# Nanobody mutations against methionine–tRNA ligase

The target is the tRNA-binding domain of Enterococcus faecalis methionine–tRNA ligase.

Target sequence: DFDKVELKVAEVIDCKKVKGADKLLQFRLDAGDENHRQILSGIAEFYPDPAALIGKKVVIVANLKPRKMRGQISQGMILSAESPEGKLQIVEAPKEMPNGAGIA

Starting nanobody, numbered sequentially rather than by an antibody scheme: QVKLQESGGGLVQPGGSLRLSCASSVPVSSFPSIGWYRQAPGKQRELVAGIMLHNFLDYADSVKGRFTISRDDAKNTVFLQMNSLTTEDTAVYYCNAEAIARRRIYEYWGQGTQVTVSS

In silico complex, binder last:
């Protein structure tokens, strides 16, 4: 009952709060696939201006089973680092790295 | 090896309440996703309520306002408080968790607990 984790670099193309879900951000990402993917993440309280994330290179778990959250399909997980004090930041990849680049 | 064990199901009259428990053999705070699914006879298994990363709580529309998911990290247990039950809530309720460990993705299911709402 397991799959190996596939980590990829993805570029944030759009990011906004989900209507009716104050803690949920909706990310549209270019992970090097033919079409952009959507990931939902419960980190809105840490990013009050989600648009500031547009253009950033992030790291995703690309092969999670798709899941429905608040009527939307989420196709992965965005990696975050959380300090012992409860501060959270999304893990970023270098800007030069191509979208879809694999991570080991 | 992770084990999930449900309890608290039973027979209850319409309008009644039940509290389901899902005991985990490992800390429940370590799961990116843990929660409850249900399956009624002749229907597909559906999400009821879940606790996702960063304490995001998600509920099916049919149970919002009536059901509350919570967890007690010290007891490694997730709860589903079910109020104002109707016959449409009759189903087997399953605990489900998704974990990522050692570069692998795992999914765990409990064996289920029957909830029957009947006059």
């Amino acid at each position: 009952d397991f799959d190996k984790v596939e980590l990829k670099v993805a570029e944030v193309i759009d990011c906004k709060k989900v209507k009716g879900a104050d803690k949920l951000l909706q990310f549209r990402l270019d992970a090097g696939d033919e079409n952009h993917r959507q990931i939902l993440s419960g980190i809105a309280e840490f990013y009050p201006d989600p648009a500031a994330l547009i253009g950033k290179k992030v790291v995703i778990v690309a092969n999670l089973k798709p899941r429905k959250m608040r009527g939307q399909i989420s196709q992965g997980m965005i990696l975050s680092a959380e300090s012992p004090e409860g501060k959270l930041q999304i893990v970023e990849a270098p800007k030069e790295m191509p979208n879809g680049a694999g991570i080991a | 090896q992770v084990k999930l064990q449900e309890s608290g199901g039973g027979l209850v009259q319409p309008g009644g309440s039940l509290r389901l428990s899902c005991a985990s053999s490992v800390p429940v705070s370590s799961f990116p996703s843990i929660g409850w699914y249900r399956q009624a006879p002749g229907k597909q298994r559906e999400l009821v309520a879940g606790i996702m990363l960063h304490n995001f709580l998600d509920y099916a529309d049919s149970v919002k306002g009536r059901f509350t998911i919570s967890r007690d990290d010290a007891k490694n247990t997730v709860f589903l408080q079910m109020n104002s039950l109707t016959t449409e809530d009759t189903a087997v309720y399953y605990c489900n968790a998704e974990a990522i460990a050692r570069r692998r993705i795992y999914e765990y299911w409990g064996q289920g607990t029957q909830v029957t709402v009947s006059s």

All structures and binding changes here are computed predictions, not measurements.

## Trial 1: p.Glu98Ala, p.Ile100Phe, p.Arg103Ala

Q: In the binder's CDR3 loop, Glu98 forms a salt bridge with target Arg67, Ile100 touches target Met77, and Arg103 meets target Val5 and Ala104. What do these mutations do to affinity?

A: They sharply reduce predicted affinity, leaving no reliable pose. Removing the salt bridge may contribute, but no mutation is isolated. The starting design remains the template, the best design so far.

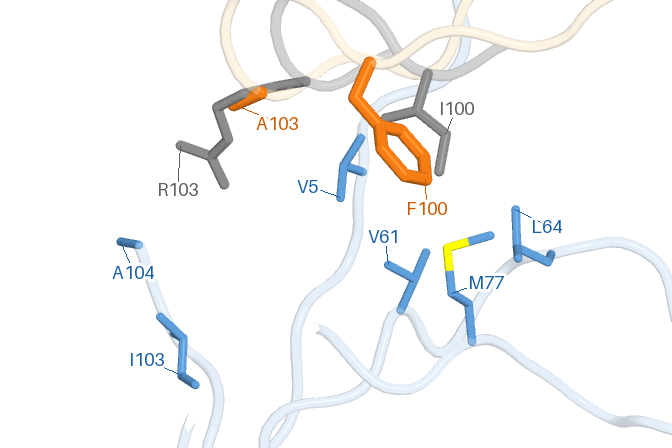
Mutations p.Ile100Phe and p.Arg103Ala near target Val5, Met77 and Ala104, with old side chains gray, new ones orange and target residues blue. The close-ups each come from a single predicted structure, whose polar contacts are dashed; the discussion ignores those that don't recur across predictions.

## Trial 2: p.Arg103Leu

Q: Binder Arg103 shares a backbone hydrogen bond with target Val5 and rests against target Ala104. With leucine, does the binder hold on any differently?

A: Yes, it is predicted to hold better and becomes the template. The backbone bond survives, the Ala104 contact goes, and binder Pro32 now reaches target Met77. That added nonpolar packing may explain the gain.

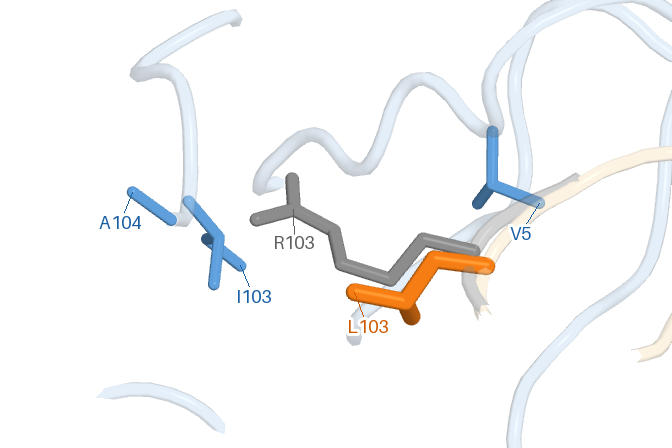
Mutation p.Arg103Leu beside target Val5, Ile103 and Ala104.

## Trial 3: p.Asp58Trp

Q: Binder Asp58, in CDR2, touches target Met69 and holds target Arg70 through a salt bridge and a hydrogen bond to its backbone. Where does the tryptophan variant stand against the template?

A: Far behind in predicted binding, with no dependable pose. A bulky, uncharged ring probably cannot replace the carboxylate's polar bonds.

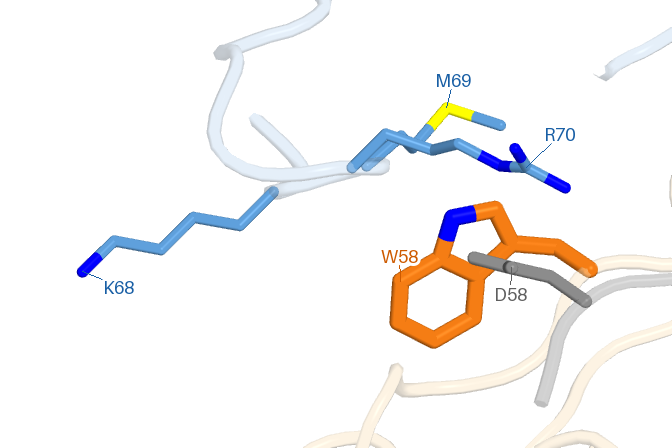
Mutation p.Asp58Trp beside target Lys68, Met69 and Arg70.

## Trial 4: p.Leu53Thr

Q: Binder Leu53, in CDR2, lies against target Met77. Is threonine enhancing, neutral or detrimental for affinity?

A: Detrimental, by prediction. Thr53 only grazes Met77, and binder Pro32 and Ile100 lose it too. A shorter, more polar side chain seems to cover methionine poorly.

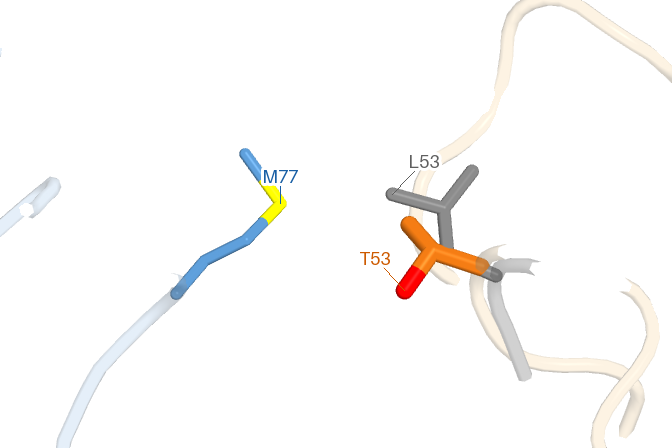
Mutation p.Leu53Thr beside target Met77.

## Trial 5: p.His54Asn, p.Phe56Asp, p.Tyr106Lys

Q: Binder His54 touches target Gly42 and Ile43; binder Phe56 touches target Leu24, Met69 and Arg70; binder Tyr106 touches target Phe2. In your opinion, does this variant bind more poorly or more strongly than the template?

A: Much more poorly, the prediction says, and its placement is uncertain. Removing three rings probably strips away packing, though their shares are unknown.

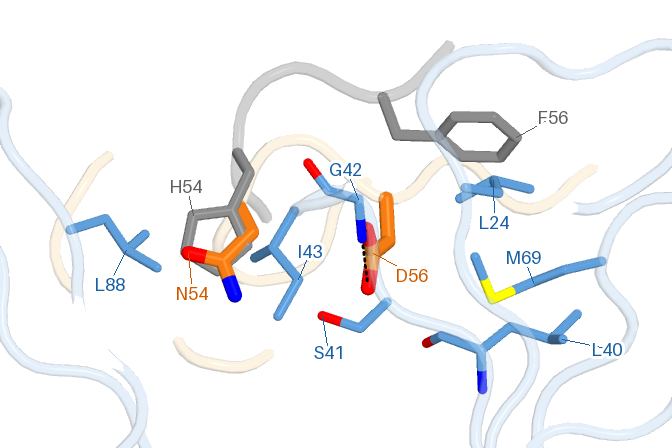
Mutations p.His54Asn and p.Phe56Asp near target Leu24, Gly42, Ile43 and Met69.

## Trial 6: p.Leu53Val, p.Phe56Gln, p.Ile100Pro

Q: Binder Leu53 and Ile100 touch target Met77, while binder Phe56 covers target Leu24, Met69 and Arg70. What happens to affinity?

A: Computed affinity falls steeply, and no trustworthy pose emerges. Lost hydrophobic packing or proline's constraint on CDR3 could be responsible.

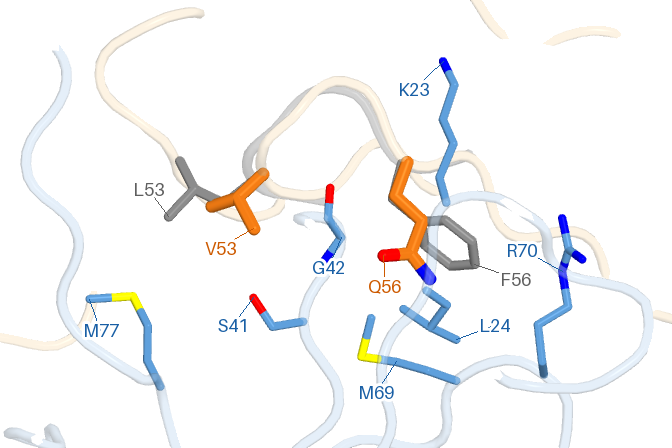
Mutations p.Phe56Gln and p.Leu53Val, overlaid on the earlier design's pose, near target Leu24, Met69, Arg70 and Met77.

## Trial 7: p.Arg104His

Q: Binder Arg104, in CDR3, leans on target Phe2. Does swapping in histidine change the binder's hold?

A: Not really; predicted binding is similar, so the template stays. His104 touches target Phe2, Asp3 and Lys4, but the added contacts bring no evident benefit.

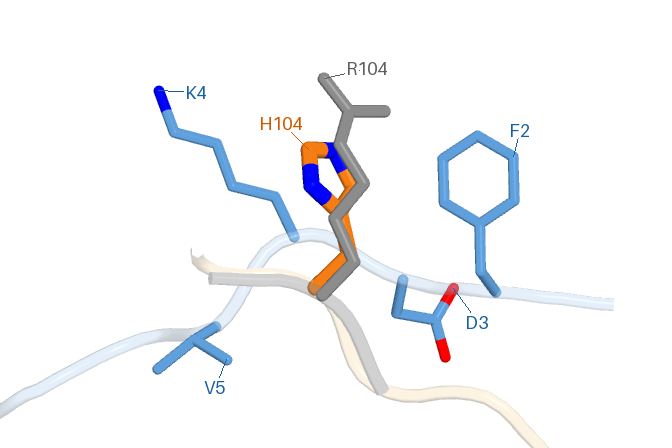
Mutation p.Arg104His beside target Phe2, Asp3 and Lys4.

## Trial 8: p.Ile105Val

Q: Binder Ile105, in CDR3, pairs its backbone with target Asp3 and nestles against target Val5, Asn63 and Leu64. Where does the valine variant stand?

A: Far behind the template in modelled binding, without a reliable pose. Valine is only one carbon smaller, which suggests that this spot needs precise filling.

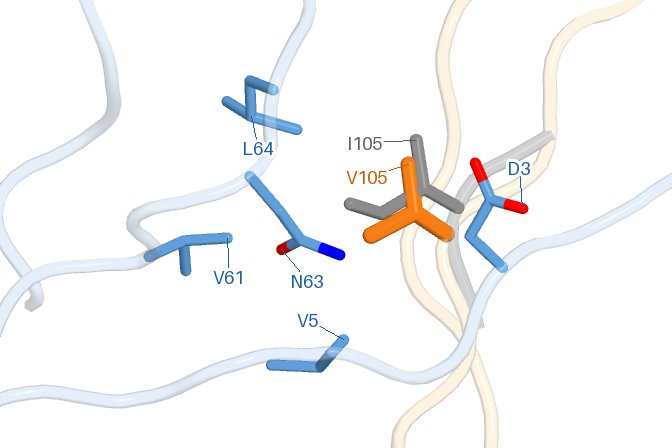
Mutation p.Ile105Val among target Asp3, Val5, Asn63 and Leu64.

## Trial 9: p.Leu53Val, p.Leu57Asp, p.Ile100Leu

Q: Binder Leu53 and Ile100 contact target Met77, and binder Leu57 makes a backbone hydrogen bond to target Arg70. Are these mutations enhancing, neutral or detrimental?

A: Detrimental to predicted affinity. Asp57 keeps the bond, but Val53 and Leu100 only brush Met77, and binder Pro32 loses it. Leu100 also skims target Val5, Val61 and Leu64. Looser packing is a plausible cause, with no single mutation to blame.

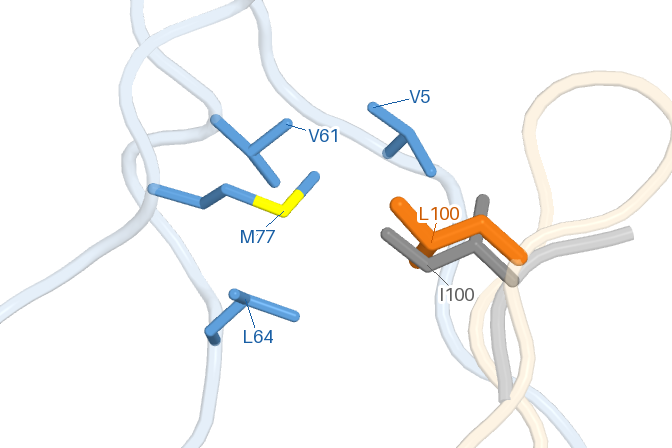
Mutation p.Ile100Leu near target Val5, Val61, Leu64 and Met77.

## Trial 10: p.Pro32Ile

Q: Binder Pro32, in CDR1, touches target Met77. A colleague asks whether isoleucine weakens or strengthens binding. What is your view?

A: It is predicted to strengthen binding, and this variant becomes the template. Ile32 reaches target Leu64 as well as Met77, probably covering this hydrophobic patch more fully.

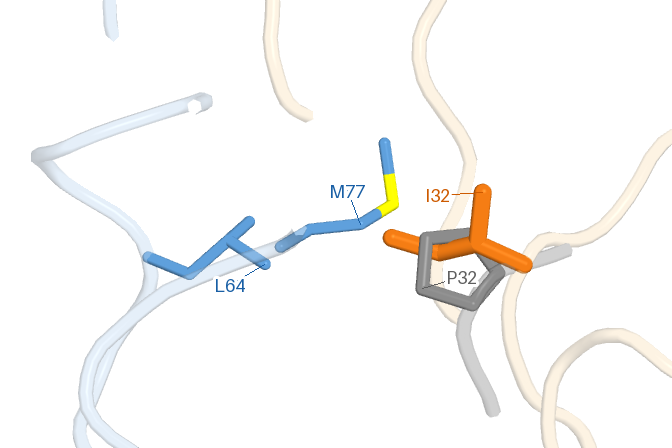
Mutation p.Pro32Ile beside target Leu64 and Met77.

## Trial 11: p.Ser33Asn, p.Met52Phe, p.Glu98Ile

Q: Target Arg67 has a hydrogen bond with binder Ser33 and a salt bridge with binder Glu98. Binder Met52 lies against it and target Met69. What do these mutations do to affinity?

A: They greatly reduce expected affinity, and the pose is unresolved. Losing glutamate's charge is a likely factor, but all three partners of Arg67 change together.

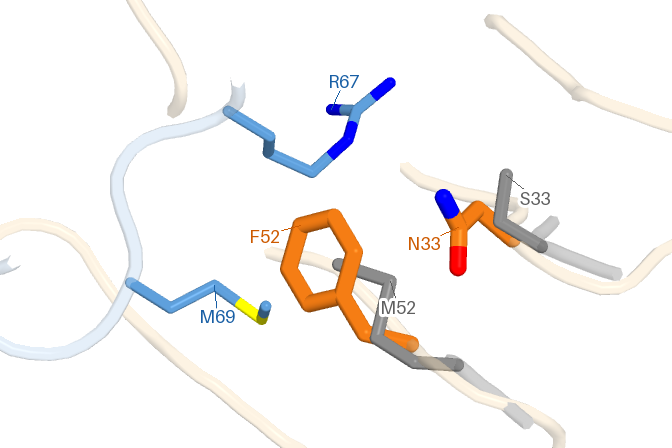
Mutations p.Met52Phe and p.Ser33Asn beside target Arg67 and Met69.

## Trial 12: p.Met52Phe

Q: Binder Met52, in CDR2, contacts target Arg67 and Met69. With phenylalanine as the only change, does the binder hold differently?

A: Yes, its predicted hold weakens. Phe52 keeps both contacts, but binder Leu57 loses its backbone hydrogen bond to target Arg70. In this template, the rigid ring may shift CDR2.

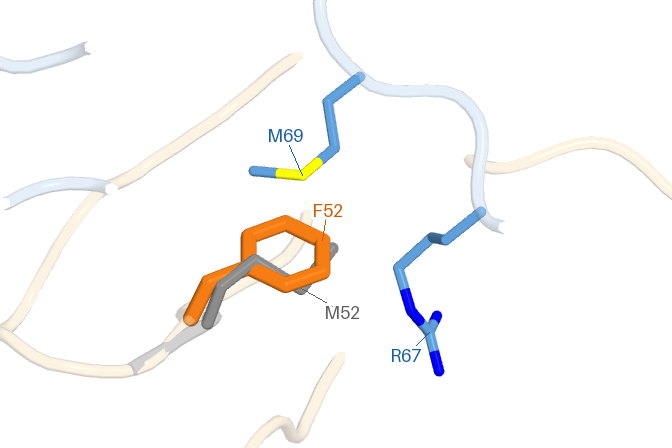
Mutation p.Met52Phe beside target Arg67 and Met69.

## Trial 13: p.Ser33Arg, p.Met52Phe, p.Leu103Gly

Q: Binder Ser33 hydrogen-bonds to target Arg67, binder Met52 touches target Arg67 and Met69, and binder Leu103 pairs its backbone with target Val5. Where does this variant stand?

A: Ahead in predicted binding, so all three mutations enter the template. Arg33 presses against Arg67 despite their like charges, Phe52 touches only Met69, and Gly103 keeps the backbone bond. These contacts do not explain the gain. Since Phe52 alone is unfavorable, its companions apparently offset or alter its effect.

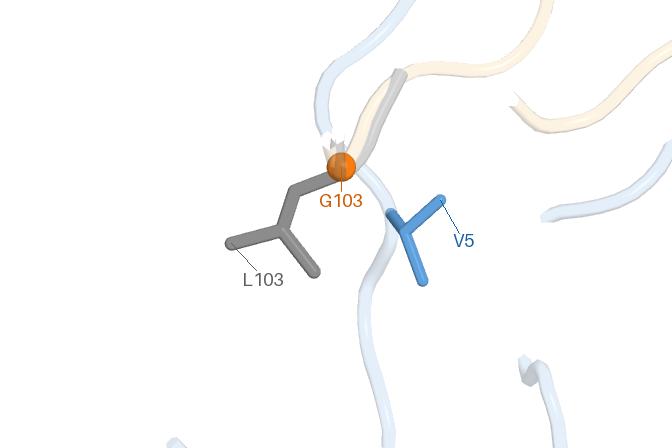
Mutation p.Leu103Gly beside target Val5.

## Trial 14: p.Phe56Tyr, p.Asp58Thr, p.Ile105Leu

Q: Binder Phe56 touches target Leu24 and Met69, binder Asp58 pairs with target Arg70, and binder Ile105 fits against target Val5, Asn63 and Leu64. Are these mutations enhancing, neutral or detrimental?

A: Strongly detrimental to computed affinity, with no dependable pose. The missing charge at 58 or altered shapes at 56 and 105 could each matter.

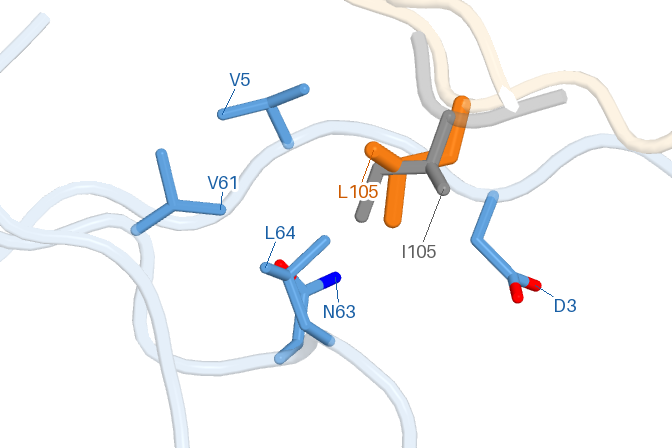
Mutation p.Ile105Leu among target Asp3, Val5, Asn63 and Leu64.

## Trial 15: p.Arg104Trp

Q: Binder Arg104 now touches target Phe2 and Asp3. Would you expect poorer or stronger binding with tryptophan?

A: Neither; predicted binding is comparable, and arginine stays. Trp104 adds contact with target Lys4, apparently of little value.

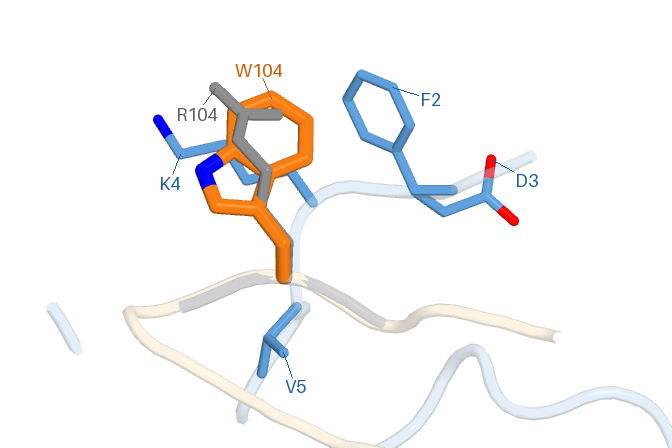
Mutation p.Arg104Trp beside target Phe2, Asp3 and Lys4.

## Trial 16: p.Ile100Phe

Q: Binder Ile100 now rests on target Val61. What does phenylalanine do to affinity?

A: It reduces predicted affinity, although Phe100 reaches target Val5, Leu64 and Met77 as well as Val61. Contacts alone do not explain this; the ring may crowd the patch.

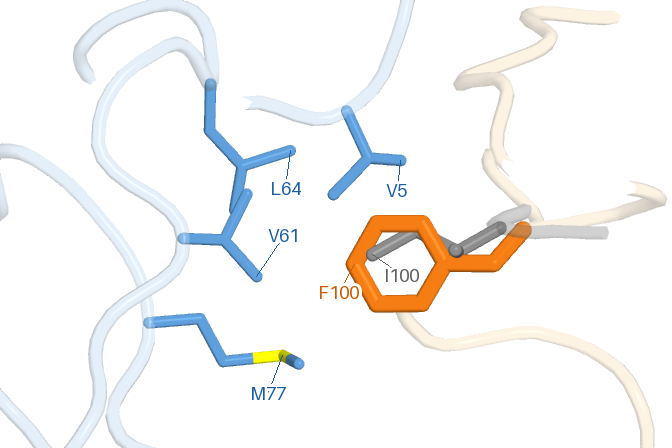
Mutation p.Ile100Phe among target Val5, Val61, Leu64 and Met77.

## Trial 17: p.Arg104Leu

Q: Binder Arg104 lies along target Phe2 and Asp3. Does leucine make the binder hold any differently?

A: Not really; modelled binding is about the same, and the template stands. Leu104 keeps Phe2 and trades Asp3 for target Lys4, suggesting a tolerant position.

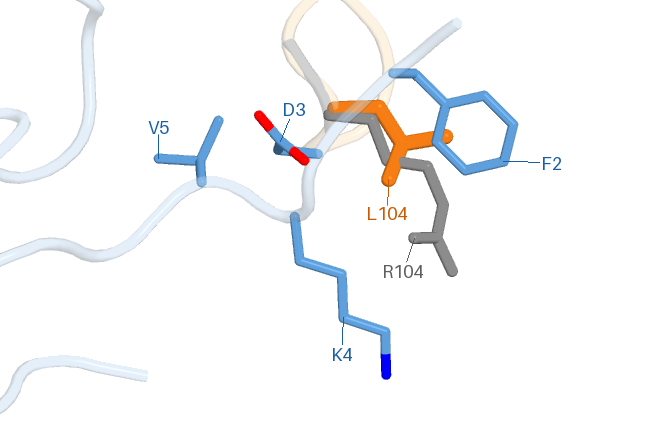
Mutation p.Arg104Leu beside target Phe2, Asp3 and Lys4.

## Trial 18: p.Arg33Asp

Q: Binder Arg33, in CDR1, sits against the like-charged target Arg67. Where does the aspartate variant stand?

A: Far behind the template in predicted binding, even though Asp33 forms a salt bridge with Arg67. Binder Leu53 moves from target Met77 to Met69, binder Ile100 gains target Leu64, and binder His54 loses target Gly42 and Ile43. The disturbed CDR2 packing may outweigh the new charge pair.

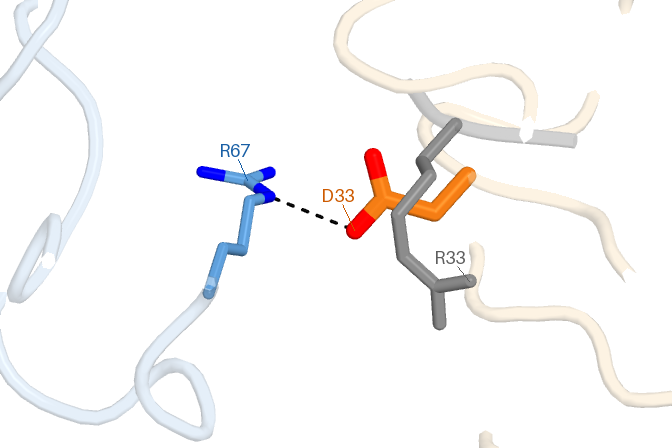
Mutation p.Arg33Asp beside target Arg67.

## Final design: p.Pro32Ile, p.Ser33Arg, p.Met52Phe, p.Arg103Gly

The trial 13 design is best overall. It has a confidently modelled interface and is predicted to bind far better than the starting nanobody.

Final sequence: QVKLQESGGGLVQPGGSLRLSCASSVPVSSFIRIGWYRQAPGKQRELVAGIFLHNFLDYADSVKGRFTISRDDAKNTVFLQMNSLTTEDTAVYYCNAEAIARGRIYEYWGQGTQVTVSS

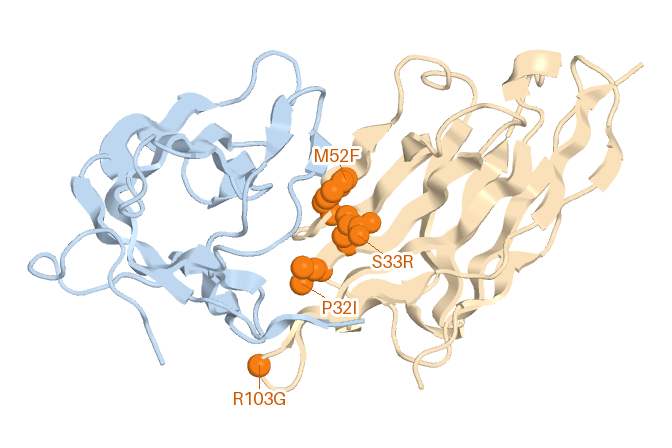
The final complex, with the target pale blue, the binder pale orange and side chains that differ from the start as orange spheres.

## What this target wants from a binder

The predictions favor closely fitted aliphatic side chains on the patch formed by target Val5, Val61, Leu64 and Met77: binder Ile32, Leu53, Ile100 and Ile105. They disfavor threonine at 53, phenylalanine at 100 and even valine at 105.

They also favor binder Asp58 opposite target Arg70. Binder Glu98, facing target Arg67, and the binder's His54, Phe56 and Tyr106 rings appear worth keeping, although that evidence comes only from combined mutations.

Binder position 103 keeps its backbone bond with arginine, leucine or glycine, and 104 accepts varied side chains. Binder Arg33, Phe52 and Gly103 are favored as a set. Avoid aspartate at 33, and avoid assuming that an extra contact or salt bridge raises predicted affinity without checking the packing around it.